# Replacements in a minibinder against pyridoxamine 5'-phosphate oxidase

A tryptophan, set beside an isoleucine in a glutamate-rich helix, was the most distinctive residue of this site on pyridoxamine 5'-phosphate oxidase from a Pseudomonadota bacterium. The site also took in several strands and their adjoining loops.

Target sequence: MAKASLKSIAKLMKGLDLCMLTTCDGRGVSSSRPMSNNHDVEYDGTSYFFTWKSSRMVKEITKNPNVSLQFSSRSVIGKPLFISITGKAKMTSDRATMEEHYDPELEIWFEDGLDTKGIVMLRVEANHLKYWRGTEEGEYSKAKSKR

Starting sequence of the 67-residue minibinder: SSPAVVVAPPELDEEEMVNIVERMKRFKRRRGAGSDPRFRALVKLLKVYAESKGNEELVEIAEKLLQ

Backbone model:
């Protein structure tokens, strides 16, 4: 299995509109739902999602922070593409942090913007990424060091 | 660096989807650009939810927004 750079995998992700986010309850039952992807920012190993605190996924993440993201496409450069990301999710309602990641276009989904009752932001930090493109595959594992 | 920002409503009822679609129509008219990748991703996400509920009217509206 070939090693790949985070940068090379991030380039594959730029053309993908949607992904699935998979969470697990405290008893090992998983659930998934579609999420949008941000085309405007090159992926750096961290994903941010706005959602409601009351959602099933937020309740599950509170008990089990391990999550995965899955992307797929048939038409990227004419080859089927699949990307699987595993990582950990954390939630925040910190206003300054949410302001750093908020875009006014999100008012389409959150009419009151960051004043929306129950709004939270998920931060998903990747541990491992793997892709398959036609017959080609590669992976990247992120080191957990701090400076 | 600016991190990725992704909208992720978990599940929507039909009233919420109608309200979102109306905001999408207003956004598309104001910008004049149905080619904005962020806007298009949001419309595609709404379309997935409309399809899952069997709401053909909202699916057709979403498809028009992507034209």
């Amino acid at each position: 299995m070939a090693k790949a750079s985070l940068k090379s995998i991030a380039k594959l992700m730029k053309g993908l509109d949607l992904c699935m986010l998979t969470t697990c309850d405290g008893r090992g039952v998983s659930s998934s739902r579609p999420m949008s992807n941000n085309h405007d920012v090159e992926y750096d190993g961290t994903s941010y999602f706005f959602t409601w605190k009351s959602s099933r996924m937020v309740k599950e993440i509170t008990k089990n922070p391990n999550v995965s993201l899955q992307f797929s496409s048939r038409s990227v450069i004419g080859k089927p593409l699949f990307i699987s990301i595993t990582g950990k999710a954390k939630m925040t309602s910190d206003r300054a942090t949410m302001e750093e990641h908020y875009d006014p276009e999100l008012e389409i989904w959150f009419e009151d913007g960051l004043d929306t009752k129950g709004i939270v932001m998920l931060r998903v930090e990747a541990n491992h990424l793997k892709y398959w493109r036609g017959t080609e595959e590669g992976e990247y594992s992120k080191a957990k060091s701090k400076r | 660096s600016s991190p990725a920002v992704v909208v992720a409503p978990p599940e929507l009822d039909e009233e919420e989807m109608v309200n979102i679609v109306e905001r999408m129509k207003r956004f598309k008219r104001r910008r004049g650009a149905g080619s904005d990748p962020r806007f298009r991703a949001l419309v595609k996400l709404l379309k997935v939810y409309a399809e899952s509920k069997g709401n053909e009217e909202l699916v057709e509206i979403a498809e028009k927004l992507l034209q």

The binder laid a short N-terminal strand along the target's strands and set two helices around target I108 and W109. All structures and effects on binding were computed, and none was tested experimentally. Each variant was compared with the parent sequence, the best design at that point.

## V5N and P37T

With V5N and P37T installed, the design was predicted to be an equivalent binder. Strand position 5 exchanged contact with target F50 and H101 for hydrogen bonds to the target backbone at S36, N38, Y48 and F50. In the second helix, T37 added a hydrogen bond to target D40. Neither replacement was kept.

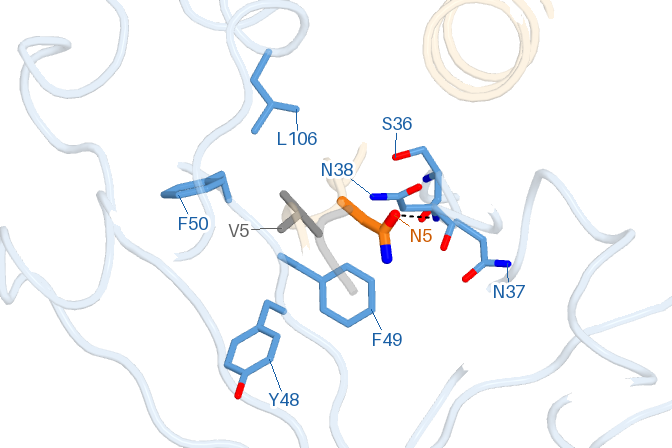
V5N beside target S36, N38, Y48 and F50, with the old side chain gray, the new one orange and target residues blue. Here and below, any dashes link polar atoms that lie close in one sampled model; the text counts only contacts that most of the models share.

## P10D and M24A

Versus the parent sequence, the P10D and M24A variant was predicted to bind better. The loop proline had rested on target W52 and S55, whereas aspartate formed a salt bridge with target R33. In the first helix, the smaller A24 still reached target I108. The charge pair may have helped, although its effect was not isolated. Both replacements were carried forward.

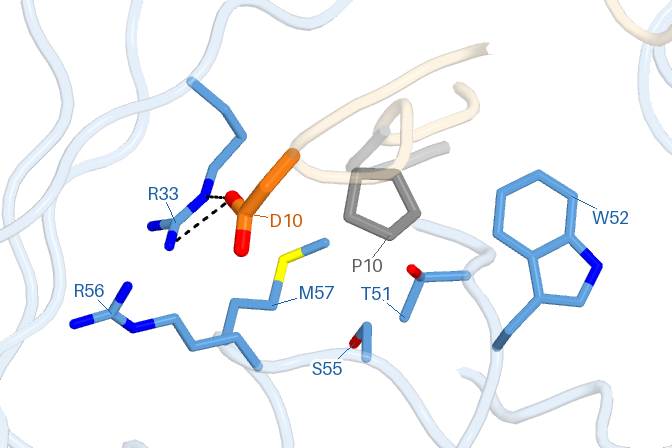
P10D among target R33, W52, S55 and R56.

## I20V, A41K and L45Y

For the I20V, A41K and L45Y variant, the computed strength of binding shrank sharply, and it was discarded. Shortening residue 20 removed its contact with target I108. In the second helix, K41 and Y45 gained hydrogen bonds to the target backbone at N37 and P34, respectively, which perhaps could not offset lost packing or added bulk.

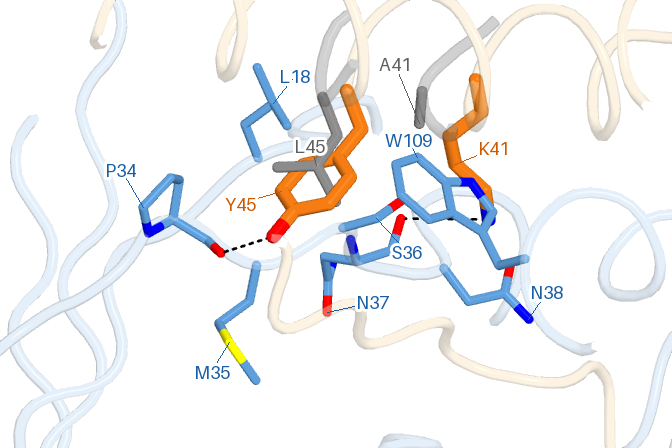
L45Y and A41K near target L18, P34, N37 and W109.

## A24R and D36L

With A24R and D36L, the modelled binder gripped the target far worse, and neither was retained. R24 hydrogen-bonded to the backbone of target I108. Loop residue L36 removed a like charge near target D40 and E105 but found no stable partner. Binder L12 and I20 both lost target W109, suggesting disturbed nonpolar packing.

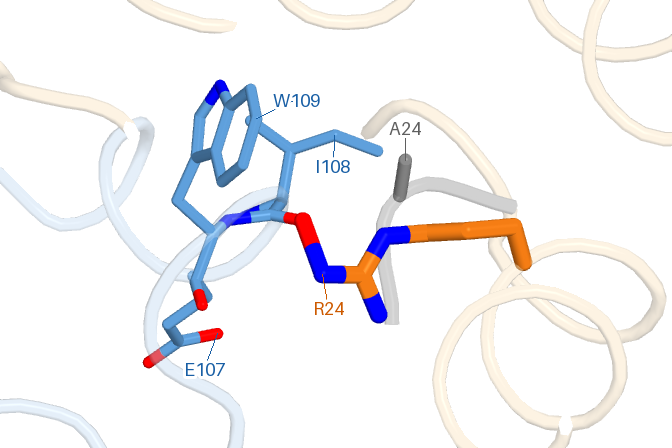
A24R near target I108 and W109, with the old binder laid onto the new pose.

## A4V, A24K and L46Q

A4V, A24K and L46Q gave a markedly inferior binder in prediction and were dropped. Strand residue A4 had nestled against target Y48, F49 and F50 and bonded to the H101 backbone, whereas valine only grazed the target. K24 scarcely reached target I108, and Q46 brought a polar amide against target I108 and W109, possibly a poor match despite a new hydrogen bond.

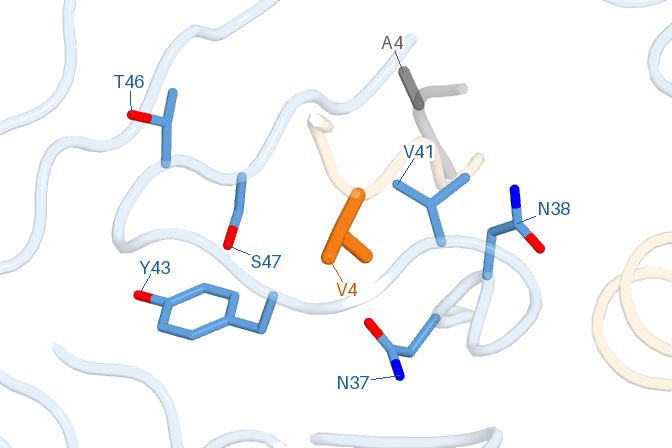
A4V near target N37, N38 and V41, with the old binder laid onto the new pose.

## I20W, F27H and D36N

The I20W, F27H and D36N variant was predicted to bind far worse than the parent sequence, which stood. W20 exchanged target I108 for W52, and N36 only brushed target E105. Binder F27 had covered target P104, E105, E107 and I108, but the smaller, more polar histidine kept only I108. Poorer coverage of this helix plausibly outweighed any relief of charge repulsion.

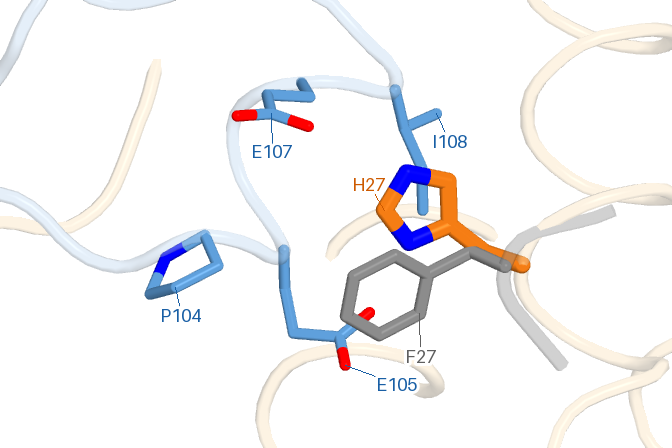
F27H against target P104, E105, E107 and I108.

## S2R and E11Q

For the S2R and E11Q variant, predicted binding strength persisted, leaving the parent sequence unchanged. R2 formed a salt bridge with target D44 and a hydrogen bond to the target T46 backbone, without evident benefit. Loop position 11 had no lasting contact in either form.

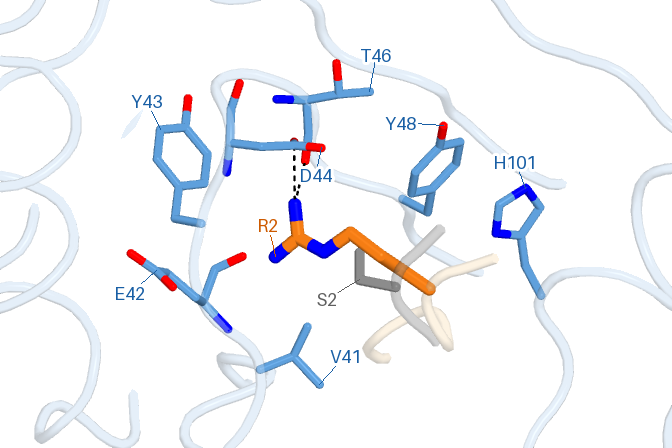
S2R near target Y43, D44 and T46.

## S1N, A4E and L46M

With S1N, A4E and L46M installed, the design was expected to prove an inferior binder and was set aside. N1 lost the hydrogen bond to target E100, while M46 settled against target W109. E4 left the target's aromatic residues and approached target D103, where repulsion may have contributed.

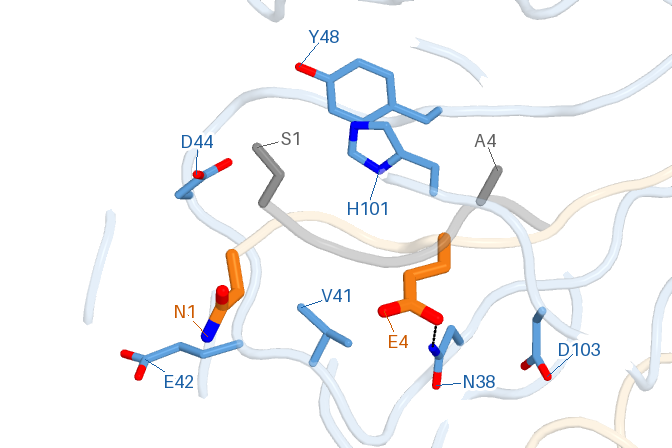
A4E and S1N near target N38, V41, D44 and D103.

## S2N, A4S and R38S

Versus the parent sequence, the S2N, A4S and R38S variant bound about equally well in the model and was not adopted. N2 made only glancing contacts, and S4 retained target F50. In the second helix, S38 gave up salt bridges with target D40 and D103, suggesting that they were dispensable.

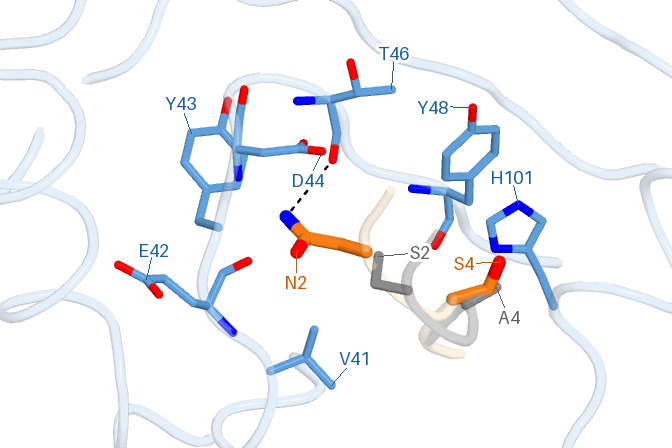
A4S and S2N near target V41, Y48 and H101.

## S2R and A4G

With S2R and A4G, the predicted grip was about the same, and the parent sequence remained. R2 still touched target V41, but both positions lost their hydrogen bonds to target H101, and glycine gave up alanine's packing. The contacts did not explain this tolerance.

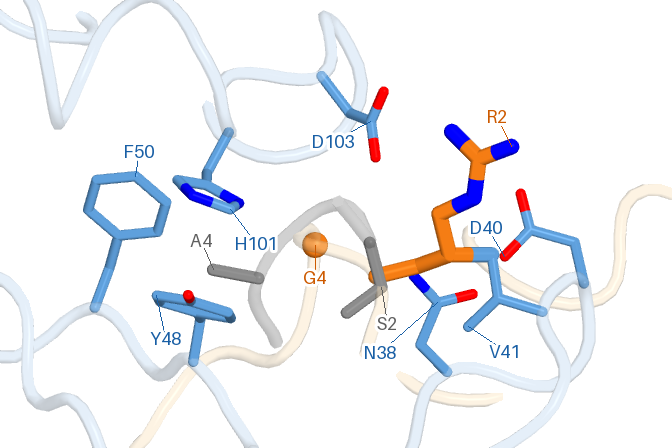
A4G and S2R near target V41, Y48, F50 and H101.

## S2R, E11Q and R38L

S2R, E11Q and R38L yielded a superior binder in prediction, and all were kept. R2 hydrogen-bonded to the target T46 backbone, while Q11 stayed free. L38 traded arginine's salt bridges for packing against target N38, D103 and E105. Because S2R and E11Q together had been neutral, the gain pointed to R38L in this background. Leucine may have covered this surface at a lower cost of shedding water.

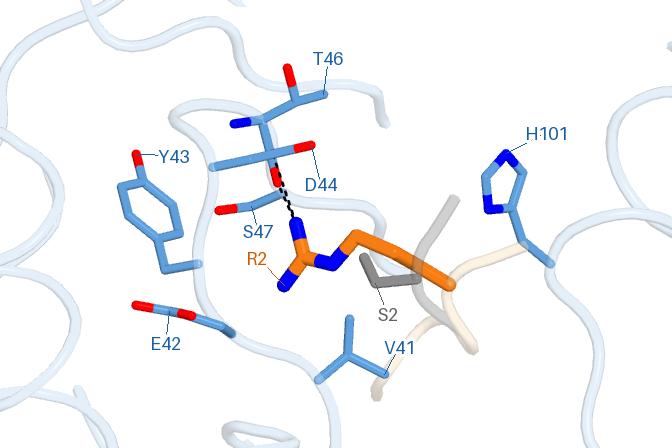
S2R near target V41, T46 and H101.

## D10L, L42K and K44E

The D10L, L42K and K44E variant was computed to bind far worse than the parent sequence and was rejected. L10 lost a hydrogen bond to the target R56 backbone, and E44 turned a salt bridge with target D17 into a pairing of like charges. K42 reached target D103, but its charge was probably unwelcome beside target L106 and W109.

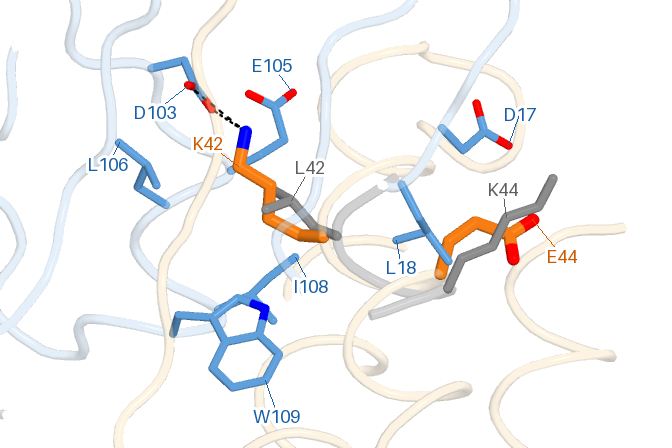
L42K and K44E near target D17, D103, L106 and W109.

## P3I, A4G and A8D

For the P3I, A4G and A8D variant, the predicted strength of binding grew, and all were carried forward. I3, which unlike proline has a backbone NH, paired with the backbone of target N38. G4 took over from binder V5 the backbone bonds to target Y48 and F50, suggesting that the strand had slipped by one residue. D8 left target P34 for a salt bridge with R33 and hydrogen bonds to the R56 and M57 backbones. The individual contributions were not resolved.

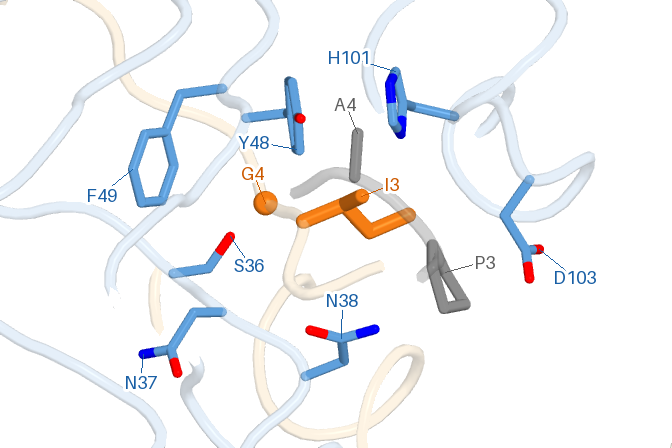
A4G and P3I near target N38, Y48 and F49, with the old binder laid onto the new pose.

## F27W, P37G and L45K

With F27W, P37G and L45K, the modelled binder gripped far worse, so none was kept. The pose shifted, W27 lost target E107, and G37 moved from target H39 and D40 to D17. Binder L45 had occupied a largely nonpolar patch including target L18, P34, M35 and W109, whereas lysine held no stable contact, consistent with the cost of burying a charge.

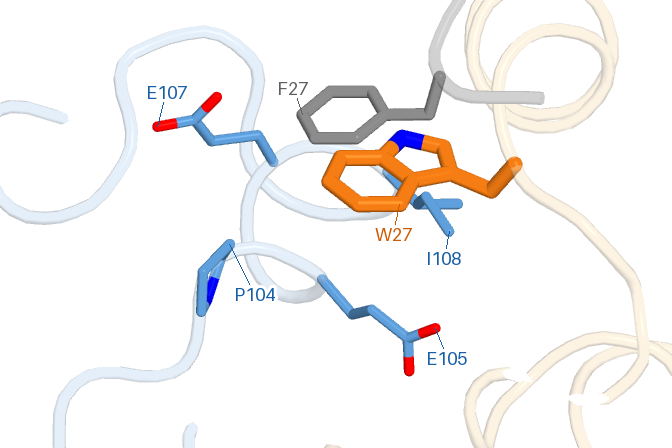
F27W against target P104, E105, E107 and I108.

## D8Q and R23E

With D8Q and R23E installed, the design was predicted to be a greatly inferior binder and was discarded. Q8 reduced the salt bridge with target R33 to a hydrogen bond. In the first helix, E23 lost arginine's salt bridge with target E111 and its bonds to the E107 and I108 backbones. Weaker charge complementarity at either position could have been responsible.

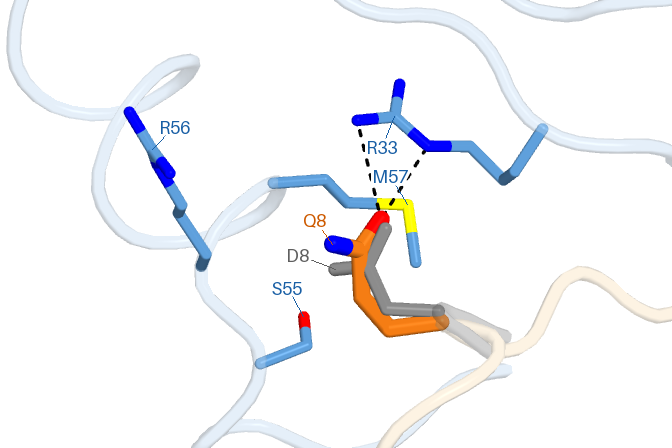
D8Q near target R33, S55, R56 and M57.

## V5R and Y49D

Versus the parent sequence, the V5R and Y49D variant was predicted to bind far worse and was dropped. Binder V5 had lain against target W109 and F110, and binder Y49 against target P34. Charges presumably suited these nonpolar surfaces poorly, but the variant could not be placed reliably, so its contacts were unknown.

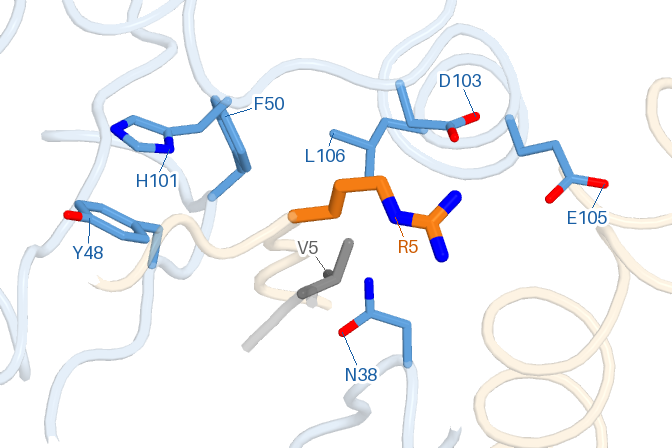
V5R near target Y48, F50 and L106, with the variant laid onto the earlier design's pose.

## G4R and L38F

For the G4R and L38F variant, computed binding strength shrank greatly, and the parent sequence stood. R4 kept the backbone pairing and added hydrogen bonds to target N37 and S47, while F38 additionally reached target L106. Binder S1 and R2 lost hydrogen bonds, however, so the added bulk may have displaced the N-terminus.

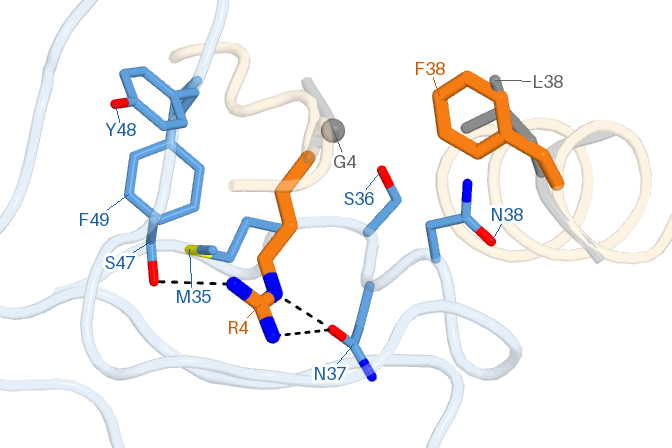
G4R and L38F with target M35, N37, N38 and S47.

## V6A, K44R and L46Y

With V6A, K44R and L46Y, the binder was expected to grip about the same, and none was adopted. A6 lost target L21 and R33 but preserved its backbone bonds. R44 maintained the salt bridge with target D17, and Y46, like leucine, only skimmed target W109.

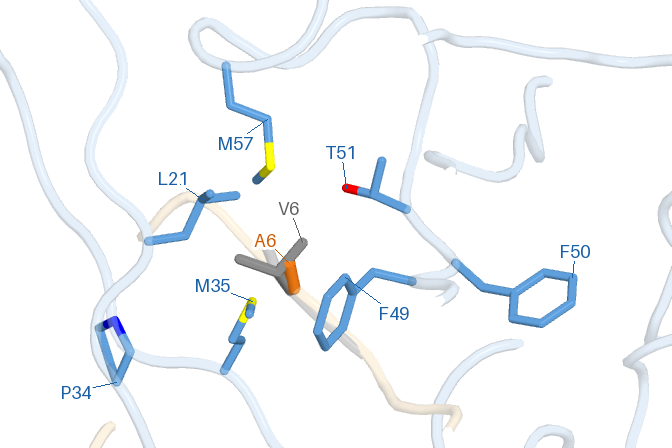
V6A near target L21, M35, F50 and M57.

## What the target asked of a binder

The best design combined S2R, P3I, A4G, A8D, P10D, E11Q, M24A and R38L, and was predicted to bind far better than the start, with a confidently modelled interface.

Final sequence: SRIGVVVDPDQLDEEEMVNIVERAKRFKRRRGAGSDPLFRALVKLLKVYAESKGNEELVEIAEKLLQ

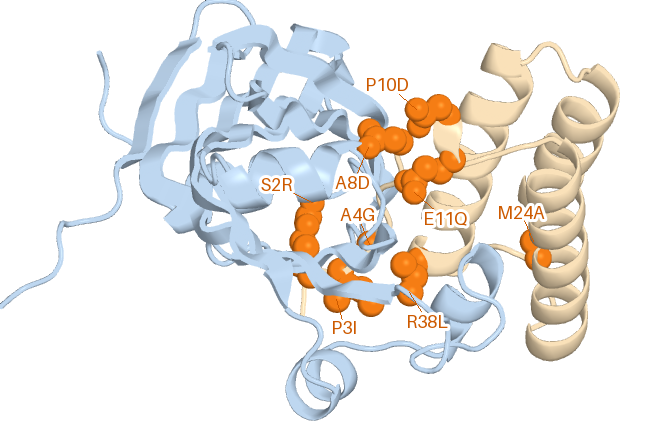
The final complex, with the target pale blue, the binder pale orange and side chains that differ from the start as orange spheres.

The predictions favored an N-terminal segment, binder residues 3 to 6, paired with the target backbone at S36, N38, Y48 and F50, with a small residue at position 4. They also favored nonpolar cover over target I108, W109 and P34, supplied by binder V5, I20, A24, F27, L42, L45 and Y49, together with leucine at position 38. Around this core, the preferred charges were complementary: binder D8 with target R33, binder R23 with target E111, and lysine or arginine at 44 with target D17.

The predictions disfavored variants with larger side chains at binder position 4, long basic ones at 24, charges at 5, 42, 45 or 49, or reversed charges at 23 and 44. These replacements came in combinations, so each preference remained an inference. Extra hydrogen bonds or salt bridges did not by themselves signal better predicted binding.